Some binding sites offer a greasy pocket to fill. This one offers a harder problem: positively charged and small polar side chains are scattered among only a few nonpolar patches. How does a small protein satisfy the charges, cover the nonpolar spots and still fit closely? The target is the DUF7669 domain-containing protein from Paenibacillus, and its sequence is the first thing to have at hand.

Target sequence: MKSTCRDELLHATRSIVKAKGENRFTPKEAVEYMQRNNTNYAESTIRTHIVSKCCANVNRHHVKVFNDYERIGDGYYKVINL

The site centers on a helix running from E43 to K53, which presents S44, T45, R47, T48, V51 and S52. Around it lie P27, the loop residues N57 to V63, and R71, G75 and Y77. The partner is an 87-residue minibinder.

Starting binder sequence: MSERERRRLLRELERIRREFLRYVRRLRARGIKPTEEGYSPRPPSDPEKFALFMADVVEYHDSAEAVYLLMRYSDTLEELRELERAQ

Modelled complex:
């Protein structure tokens, strides 16, 4: 079964916040992590997932979303389910 | 047939780009910086780079309009990537 961008991103963001000891990350950190791990996903795809498709508290005209991240301001996000 | 689909996707990207730039112009008219680094004098022409610019704006602002346009642009761009991979 193939991993999705959402799944790869969850692994990346969980790894980042665990290593930092602080539940906050930036989209840039997630992109850099996934690129170091040879992701096939484009940067724009990764960043779009974080800021929209996978962000629980973004107002997006009732488009279906995944509740993976919460926007906490100043370009920072947190992982909802560690 | 795939050339017709490619042109359709490029027109859609251009339509969304124009809508997004209208949004950015409204921000600028209100004296609001579109990104943390401020105003870019020339938005990128390349769709991949433009998507990154859109993401910069979305990350800096919590705007339903900007998020919606980014989602549409990203979906359209992915369709184009898939079409180009099939060539």

Two of the binder's helices do most of the work. Helix 2 carries E48, L52, A55, D56, V58 and E59; helix 3 carries A64, V67, Y68, L70, M71, S74, D75 and R81. Every structure and every binding outcome here is computed; nothing has been measured. Each step makes one mutation in the template, the best design so far, which at first is the starting binder.

Is the template a stronger binder with Y to H at position 68, on helix 3? No, the two are predicted to be equivalent, and the template stays as it is. Y68 rests against the target's H61, while H68 holds no lasting contact with the target. Losing the larger aromatic ring costs little here, which suggests that its contact with H61 contributes little.

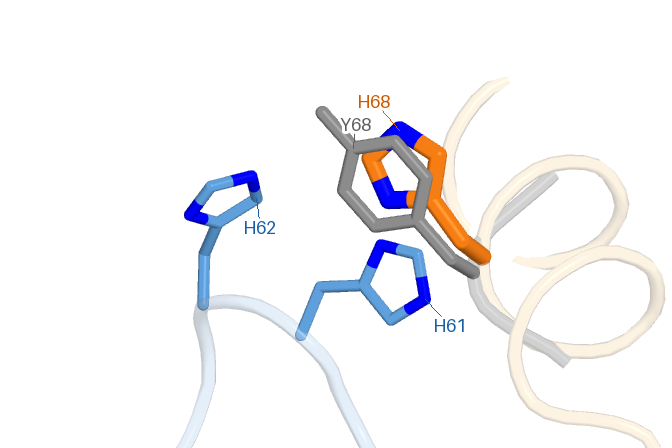
Y68H on the binder, with the old side chain in gray, the new one in orange and target residues H61 and H62 in blue. Dashes in these pictures mark polar contacts in a single prediction; the description keeps to bonds found in a majority of the models.

What happens to binding with A to G at position 64, at the start of helix 3? Improved binding is predicted, so G64 joins the template. The contacts do not explain why: A64 sits against the target's N59, G64 only grazes H61, and the binder's M71 loses its contact with V63. The gain comes despite less visible contact, not because of more.

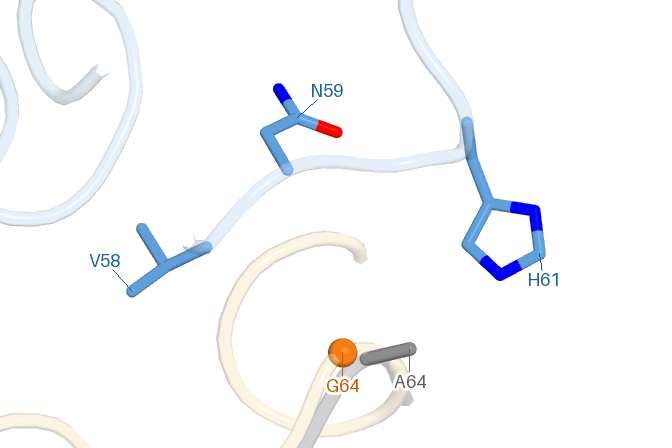
A64G on the binder, near target residues V58, N59 and H61.

Does A to M at position 55, on helix 2, bind the target more strongly? No, it is predicted to bind far more weakly, and the template is kept. A55 lies against the target's R47. With M55 the model finds no placement of the complex that can be trusted, so there are no new contacts to read. One inference is that the much larger side chain does not fit in this spot.

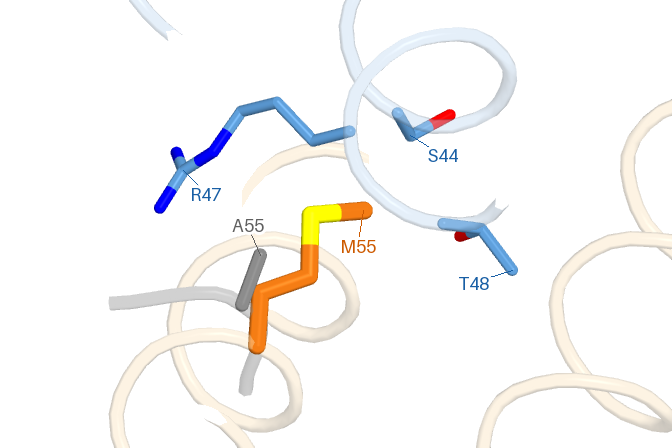
A55M on the binder, near target residues S44, R47 and T48.

Is the design with L to Y at position 70, on helix 3, a stronger binder than the template? No, it is predicted to be much weaker, and L70 stays. The leucine sits against the target's T48. With Y70 the modelled complex is again too uncertain to interpret, so the contacts cannot say what goes wrong.

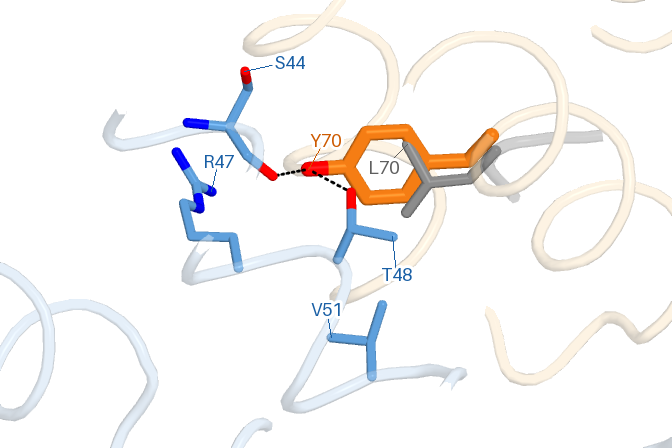
L70Y on the binder, near target residues S44, R47, T48 and V51.

How does binding respond to E to M at position 59, near the end of helix 2? Improved binding is predicted, and M59 enters the template. E59 touches the target's P27 and V51, forms a salt bridge with R47, and hydrogen-bonds to R71 through its backbone. M59 keeps the backbone bond and both contacts, gives up the salt bridge, and adds G75 and Y77. Elsewhere D56 loses its own salt bridge with R47, while D62 gains one with R71. Perhaps the wider nonpolar contact outweighs the lost charge pairing.

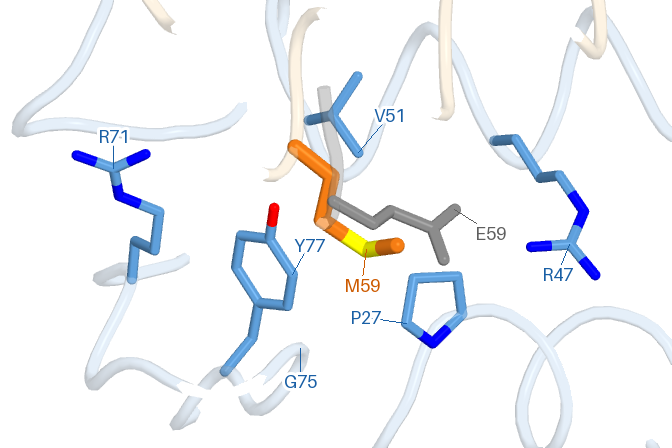
E59M on the binder, near target residues P27, R47, V51, R71, G75 and Y77.

Does V to A at position 67, on helix 3, bind more strongly? Yes, it is predicted to, and A67 is carried forward. V67 sits against the target's N59; A67 gives that up, and its backbone hydrogen-bonds to S52. The binder's D62 also loses its contact with V58, and R81 its hydrogen bond to S44. The smaller side chain may let this stretch settle better against the polar S52, though that is only an inference.

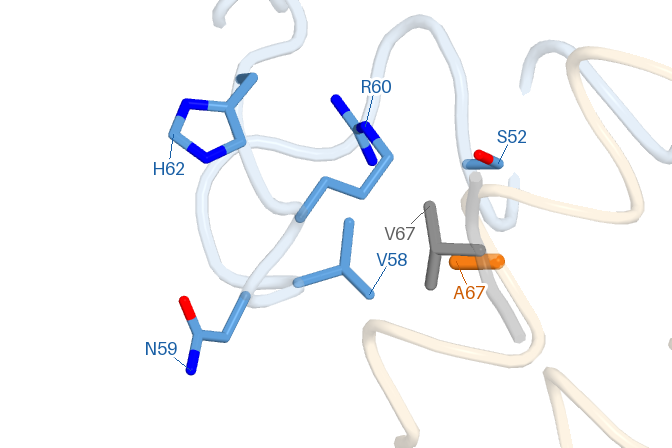
V67A on the binder, near target residues S52, V58, N59, R60 and H62.

Is the template improved as a binder by L to F at position 70? No, the result is predicted to be weaker, and L70 remains. F70 touches more of the target than leucine does, reaching R47 and V51 as well as T48. Yet E48 loses its contact with S44, and M59 its contact with Y77. The bulkier ring may gain local contact at the expense of the fit around it.

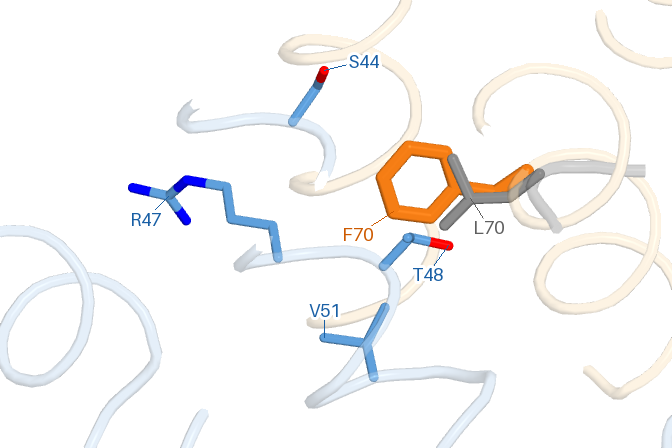
L70F on the binder, near target residues S44, R47, T48 and V51.

What does R to A at position 81, late in helix 3, do to binding? Unchanged binding is predicted, so the template keeps R81. The arginine hydrogen-bonds to the target's T45, and A81 has no lasting contact at all. That one polar bond therefore seems to add little to the predicted strength.

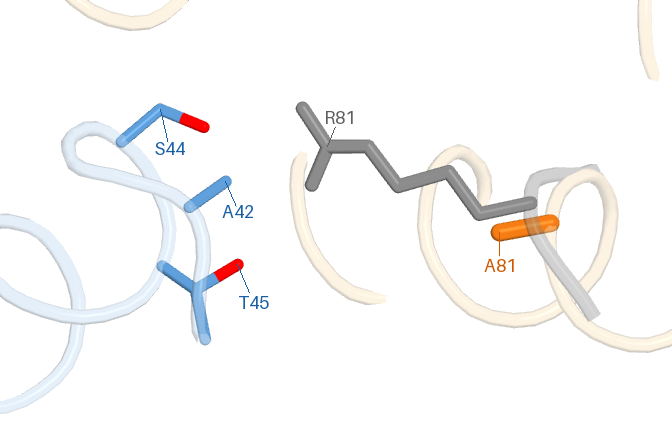
R81A on the binder, near target residues A42, S44 and T45.

Does L to Y at position 70 bind more strongly now that the template carries G64, M59 and A67? No, it is again predicted to bind far more weakly, and L70 stays. This time the contacts can be read. Y70 hydrogen-bonds to the backbone of S44 and T48 and touches T48 and V51. Meanwhile E48 loses its hydrogen bond to the backbone of S44 and its packing there, and M59 loses Y77. As with phenylalanine, a large ring makes more contacts of its own while neighbors lose theirs, which again points to size.

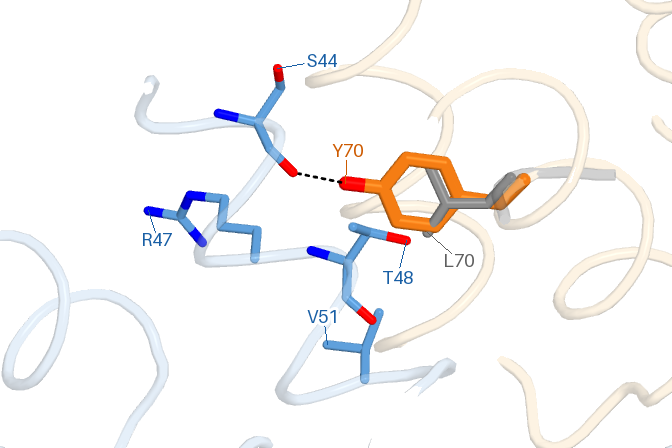
L70Y on the binder in the updated template, near target residues S44, R47, T48 and V51.

Is Y to R at position 60, at the end of helix 2, a route to a stronger binder? No, the variant is predicted to be equivalent, and Y60 stays. Both side chains merely brush the target's R71. With so little contact before or after, a neutral result is unsurprising, even though the mutation brings a positive charge near another one.

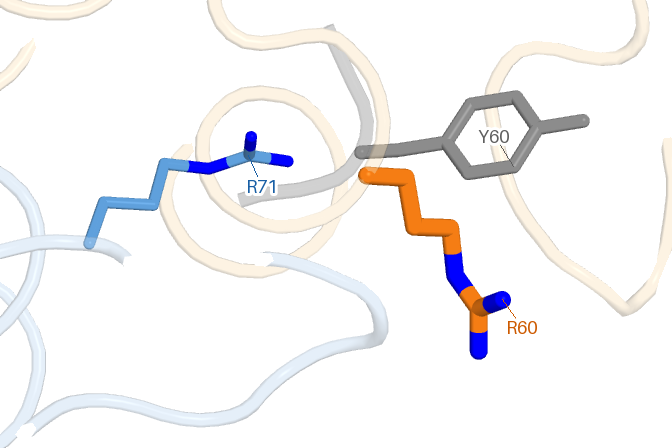
Y60R on the binder, near target residue R71.

How does binding fare with E to L at position 78, on helix 3? Impaired binding is predicted, and E78 is retained. The glutamate only skims the target's T45, whereas L78 sits firmly against it. More contact accompanies a poorer result, so the contacts alone do not explain the loss.

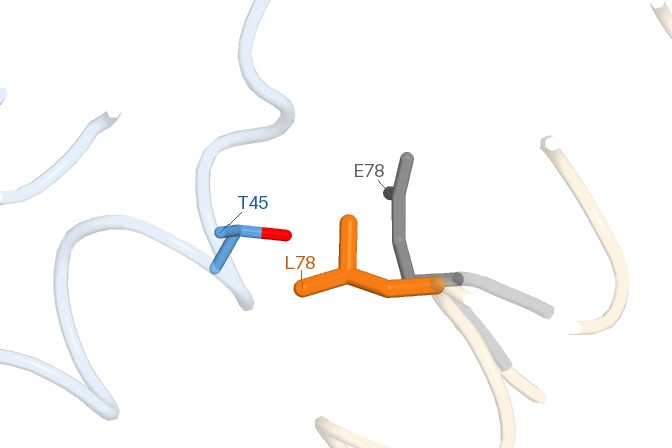
E78L on the binder, near target residue T45.

Does E to R at position 78 bind more strongly? No, it is predicted to bind more weakly, and E78 remains. R78 makes no lasting contact with the target, and the nearby R81 loses its hydrogen bond to T45. Leucine and arginine have little in common except that both remove the glutamate's negative charge, so that charge may be useful here, even without a salt bridge to show for it.

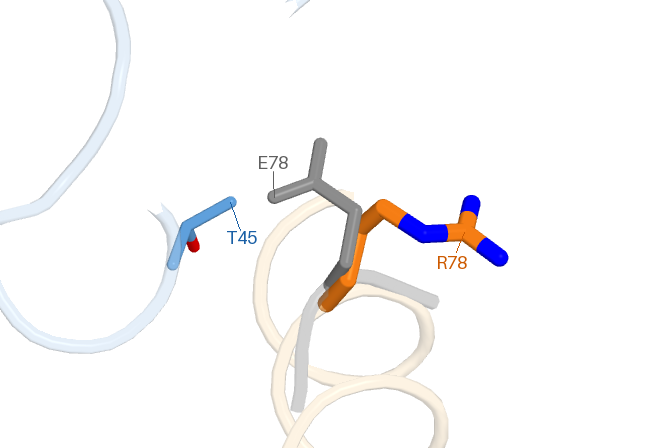
E78R on the binder, near target residue T45.

Is the binder stronger with D to S at position 62, in the loop between helices 2 and 3? No, it is predicted to be equivalent, and D62 stays. The aspartate lightly touches the target's N57, V58 and R71, while S62 rests more firmly against R71. In this template D62 has no salt bridge with R71 to lose, which fits the small effect.

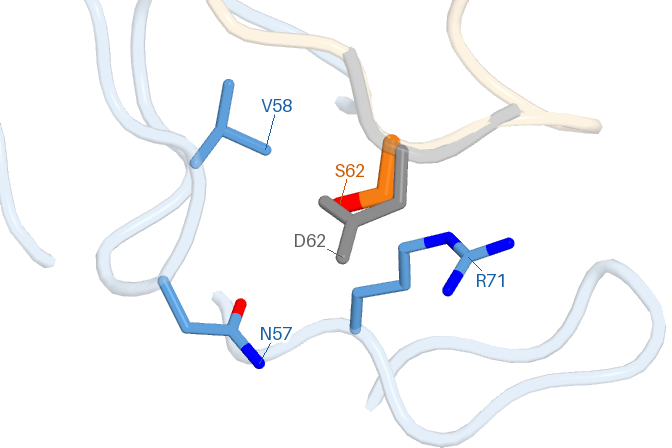
D62S on the binder, near target residues N57, V58 and R71.

What is the effect of L to N at position 52, on helix 2? Unchanged binding is predicted, and the template keeps L52. Both side chains lie against the target's E43 and S44. N52 adds a backbone hydrogen bond to R47, and D56 regains a salt bridge with the same residue. Asparagine is polar but similar in size to leucine, and this edge of the site seems to accept either.

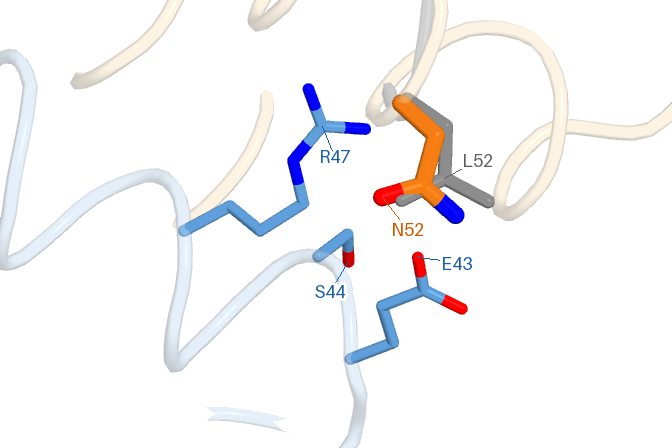
L52N on the binder, near target residues E43, S44 and R47.

Does L to W at position 52 bind more strongly? No, it is predicted to bind far more weakly, and L52 stays. W52 still touches E43 and S44, and R81 gains a hydrogen bond to S44, but E48 loses its packing on S44. Since asparagine is tolerated here, the likelier problem is the bulk of tryptophan rather than the loss of leucine itself.

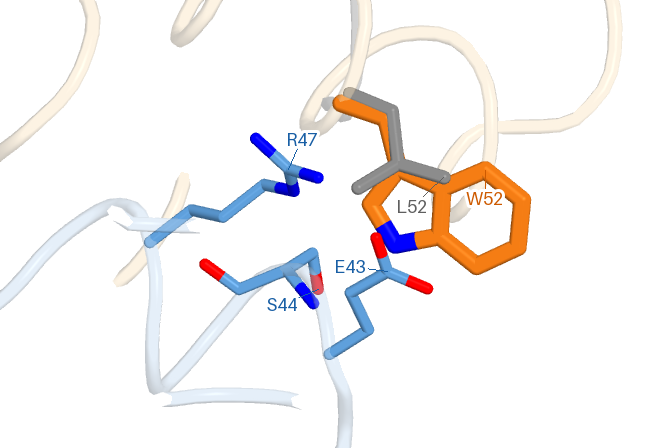
L52W on the binder, near target residues E43, S44 and R47.

Is A to I at position 51, on helix 2, the mutation that makes a stronger binder? No, the variant is predicted to be weaker, and A51 stays. The alanine scarcely meets the target's S44, while I51 sits squarely against it. In exchange, E48 loses both its packing on S44 and its hydrogen bond to that residue's backbone, and R81 loses its bond to T45. The larger side chain may be crowding out E48.

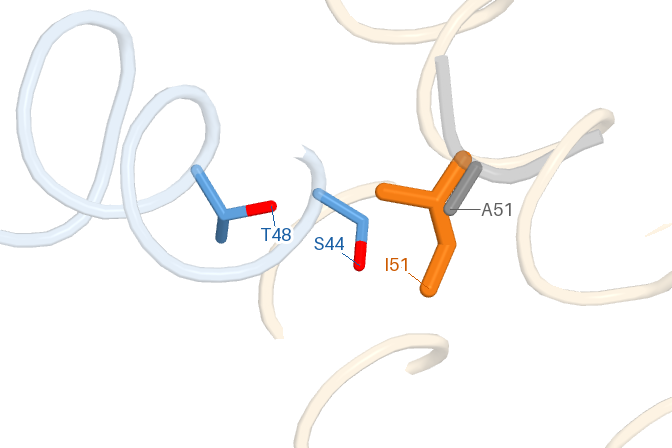
A51I on the binder, near target residues S44 and T48.

What happens to binding when M goes back to E at position 59? Unchanged binding is predicted, and the template keeps M59. E59 recovers its salt bridge with R47 and its contact with V51 but loses G75 and Y77; the backbone hydrogen bond to R71 survives. D56 also pairs with R47 again. Methionine's earlier advantage does not reappear now that A67 is present, so charge pairing and nonpolar contact look like comparable solutions here.

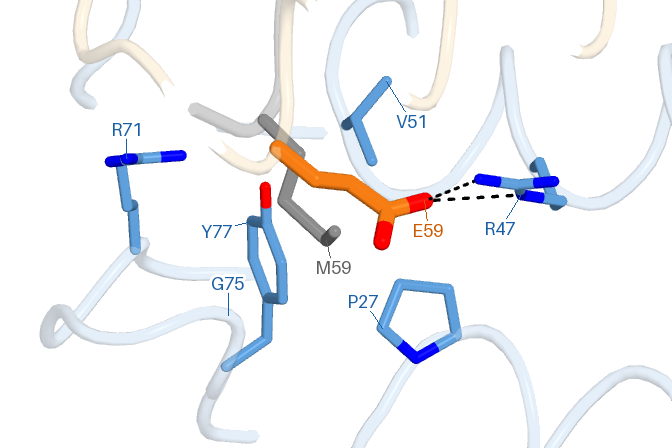
M59E on the binder, near target residues P27, R47, V51, R71, G75 and Y77.

Does A to S at position 55 bind more strongly? No, it appears comparable in the prediction, and A55 stays. S55 lies against R47 just as alanine does. E78 gains a hydrogen bond to T45, while M59 loses Y77. Serine is nearly as small as alanine, so its tolerance, set beside the failure of methionine, fits a position where size matters most.

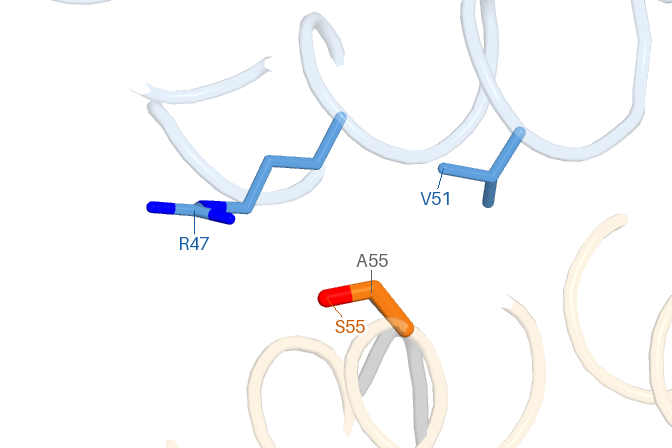
A55S on the binder, near target residues R47 and V51.

The best design overall is therefore the template carrying G64, M59 and A67. It is predicted to bind far better than the starting binder, and its modelled interface is confident.

Final binder sequence: MSERERRRLLRELERIRREFLRYVRRLRARGIKPTEEGYSPRPPSDPEKFALFMADVVMYHDSGEAAYLLMRYSDTLEELRELERAQ

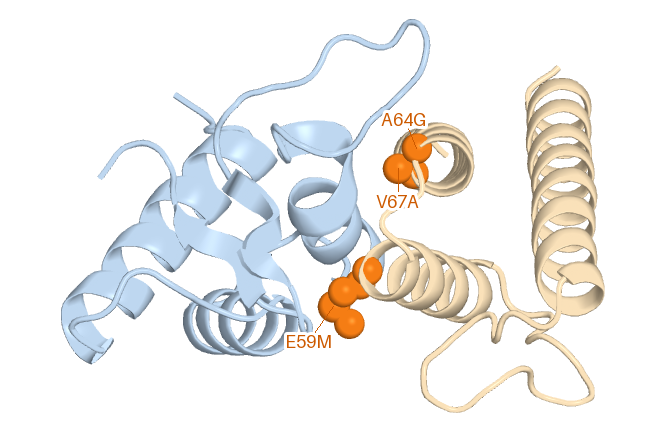
The whole final complex, with the target in pale blue, the binder in pale orange and the side chains that differ from the start as orange spheres.

So what does this target want from a binder? Along the helix around S44, R47 and T48, the predictions favor modest side chains that sit close. Position 55 wants something small, alanine or serine. Position 51 does better with alanine than with isoleucine, position 52 accepts leucine or asparagine but not tryptophan, and position 70 wants leucine rather than a large aromatic ring. On helix 3, glycine at 64 and alanine at 67 are favored, though the contacts give only a partial reason.

Charge calls for more caution. Position 78 favors glutamate over both leucine and arginine. Position 59 can use methionine against P27, G75 and Y77 or glutamate against R47, and which is better seems to depend on the rest of the design. E48, bonded to S44, and D75, paired with K53, look like sensible anchors, but neither is ever mutated, so their value is untested. Positions 60, 62, 68 and 81 tolerate the changes tried. Above all, avoid adding bulk just to gain contact: at positions 51, 70 and 78, larger contacts of a residue's own come with weaker predicted binding.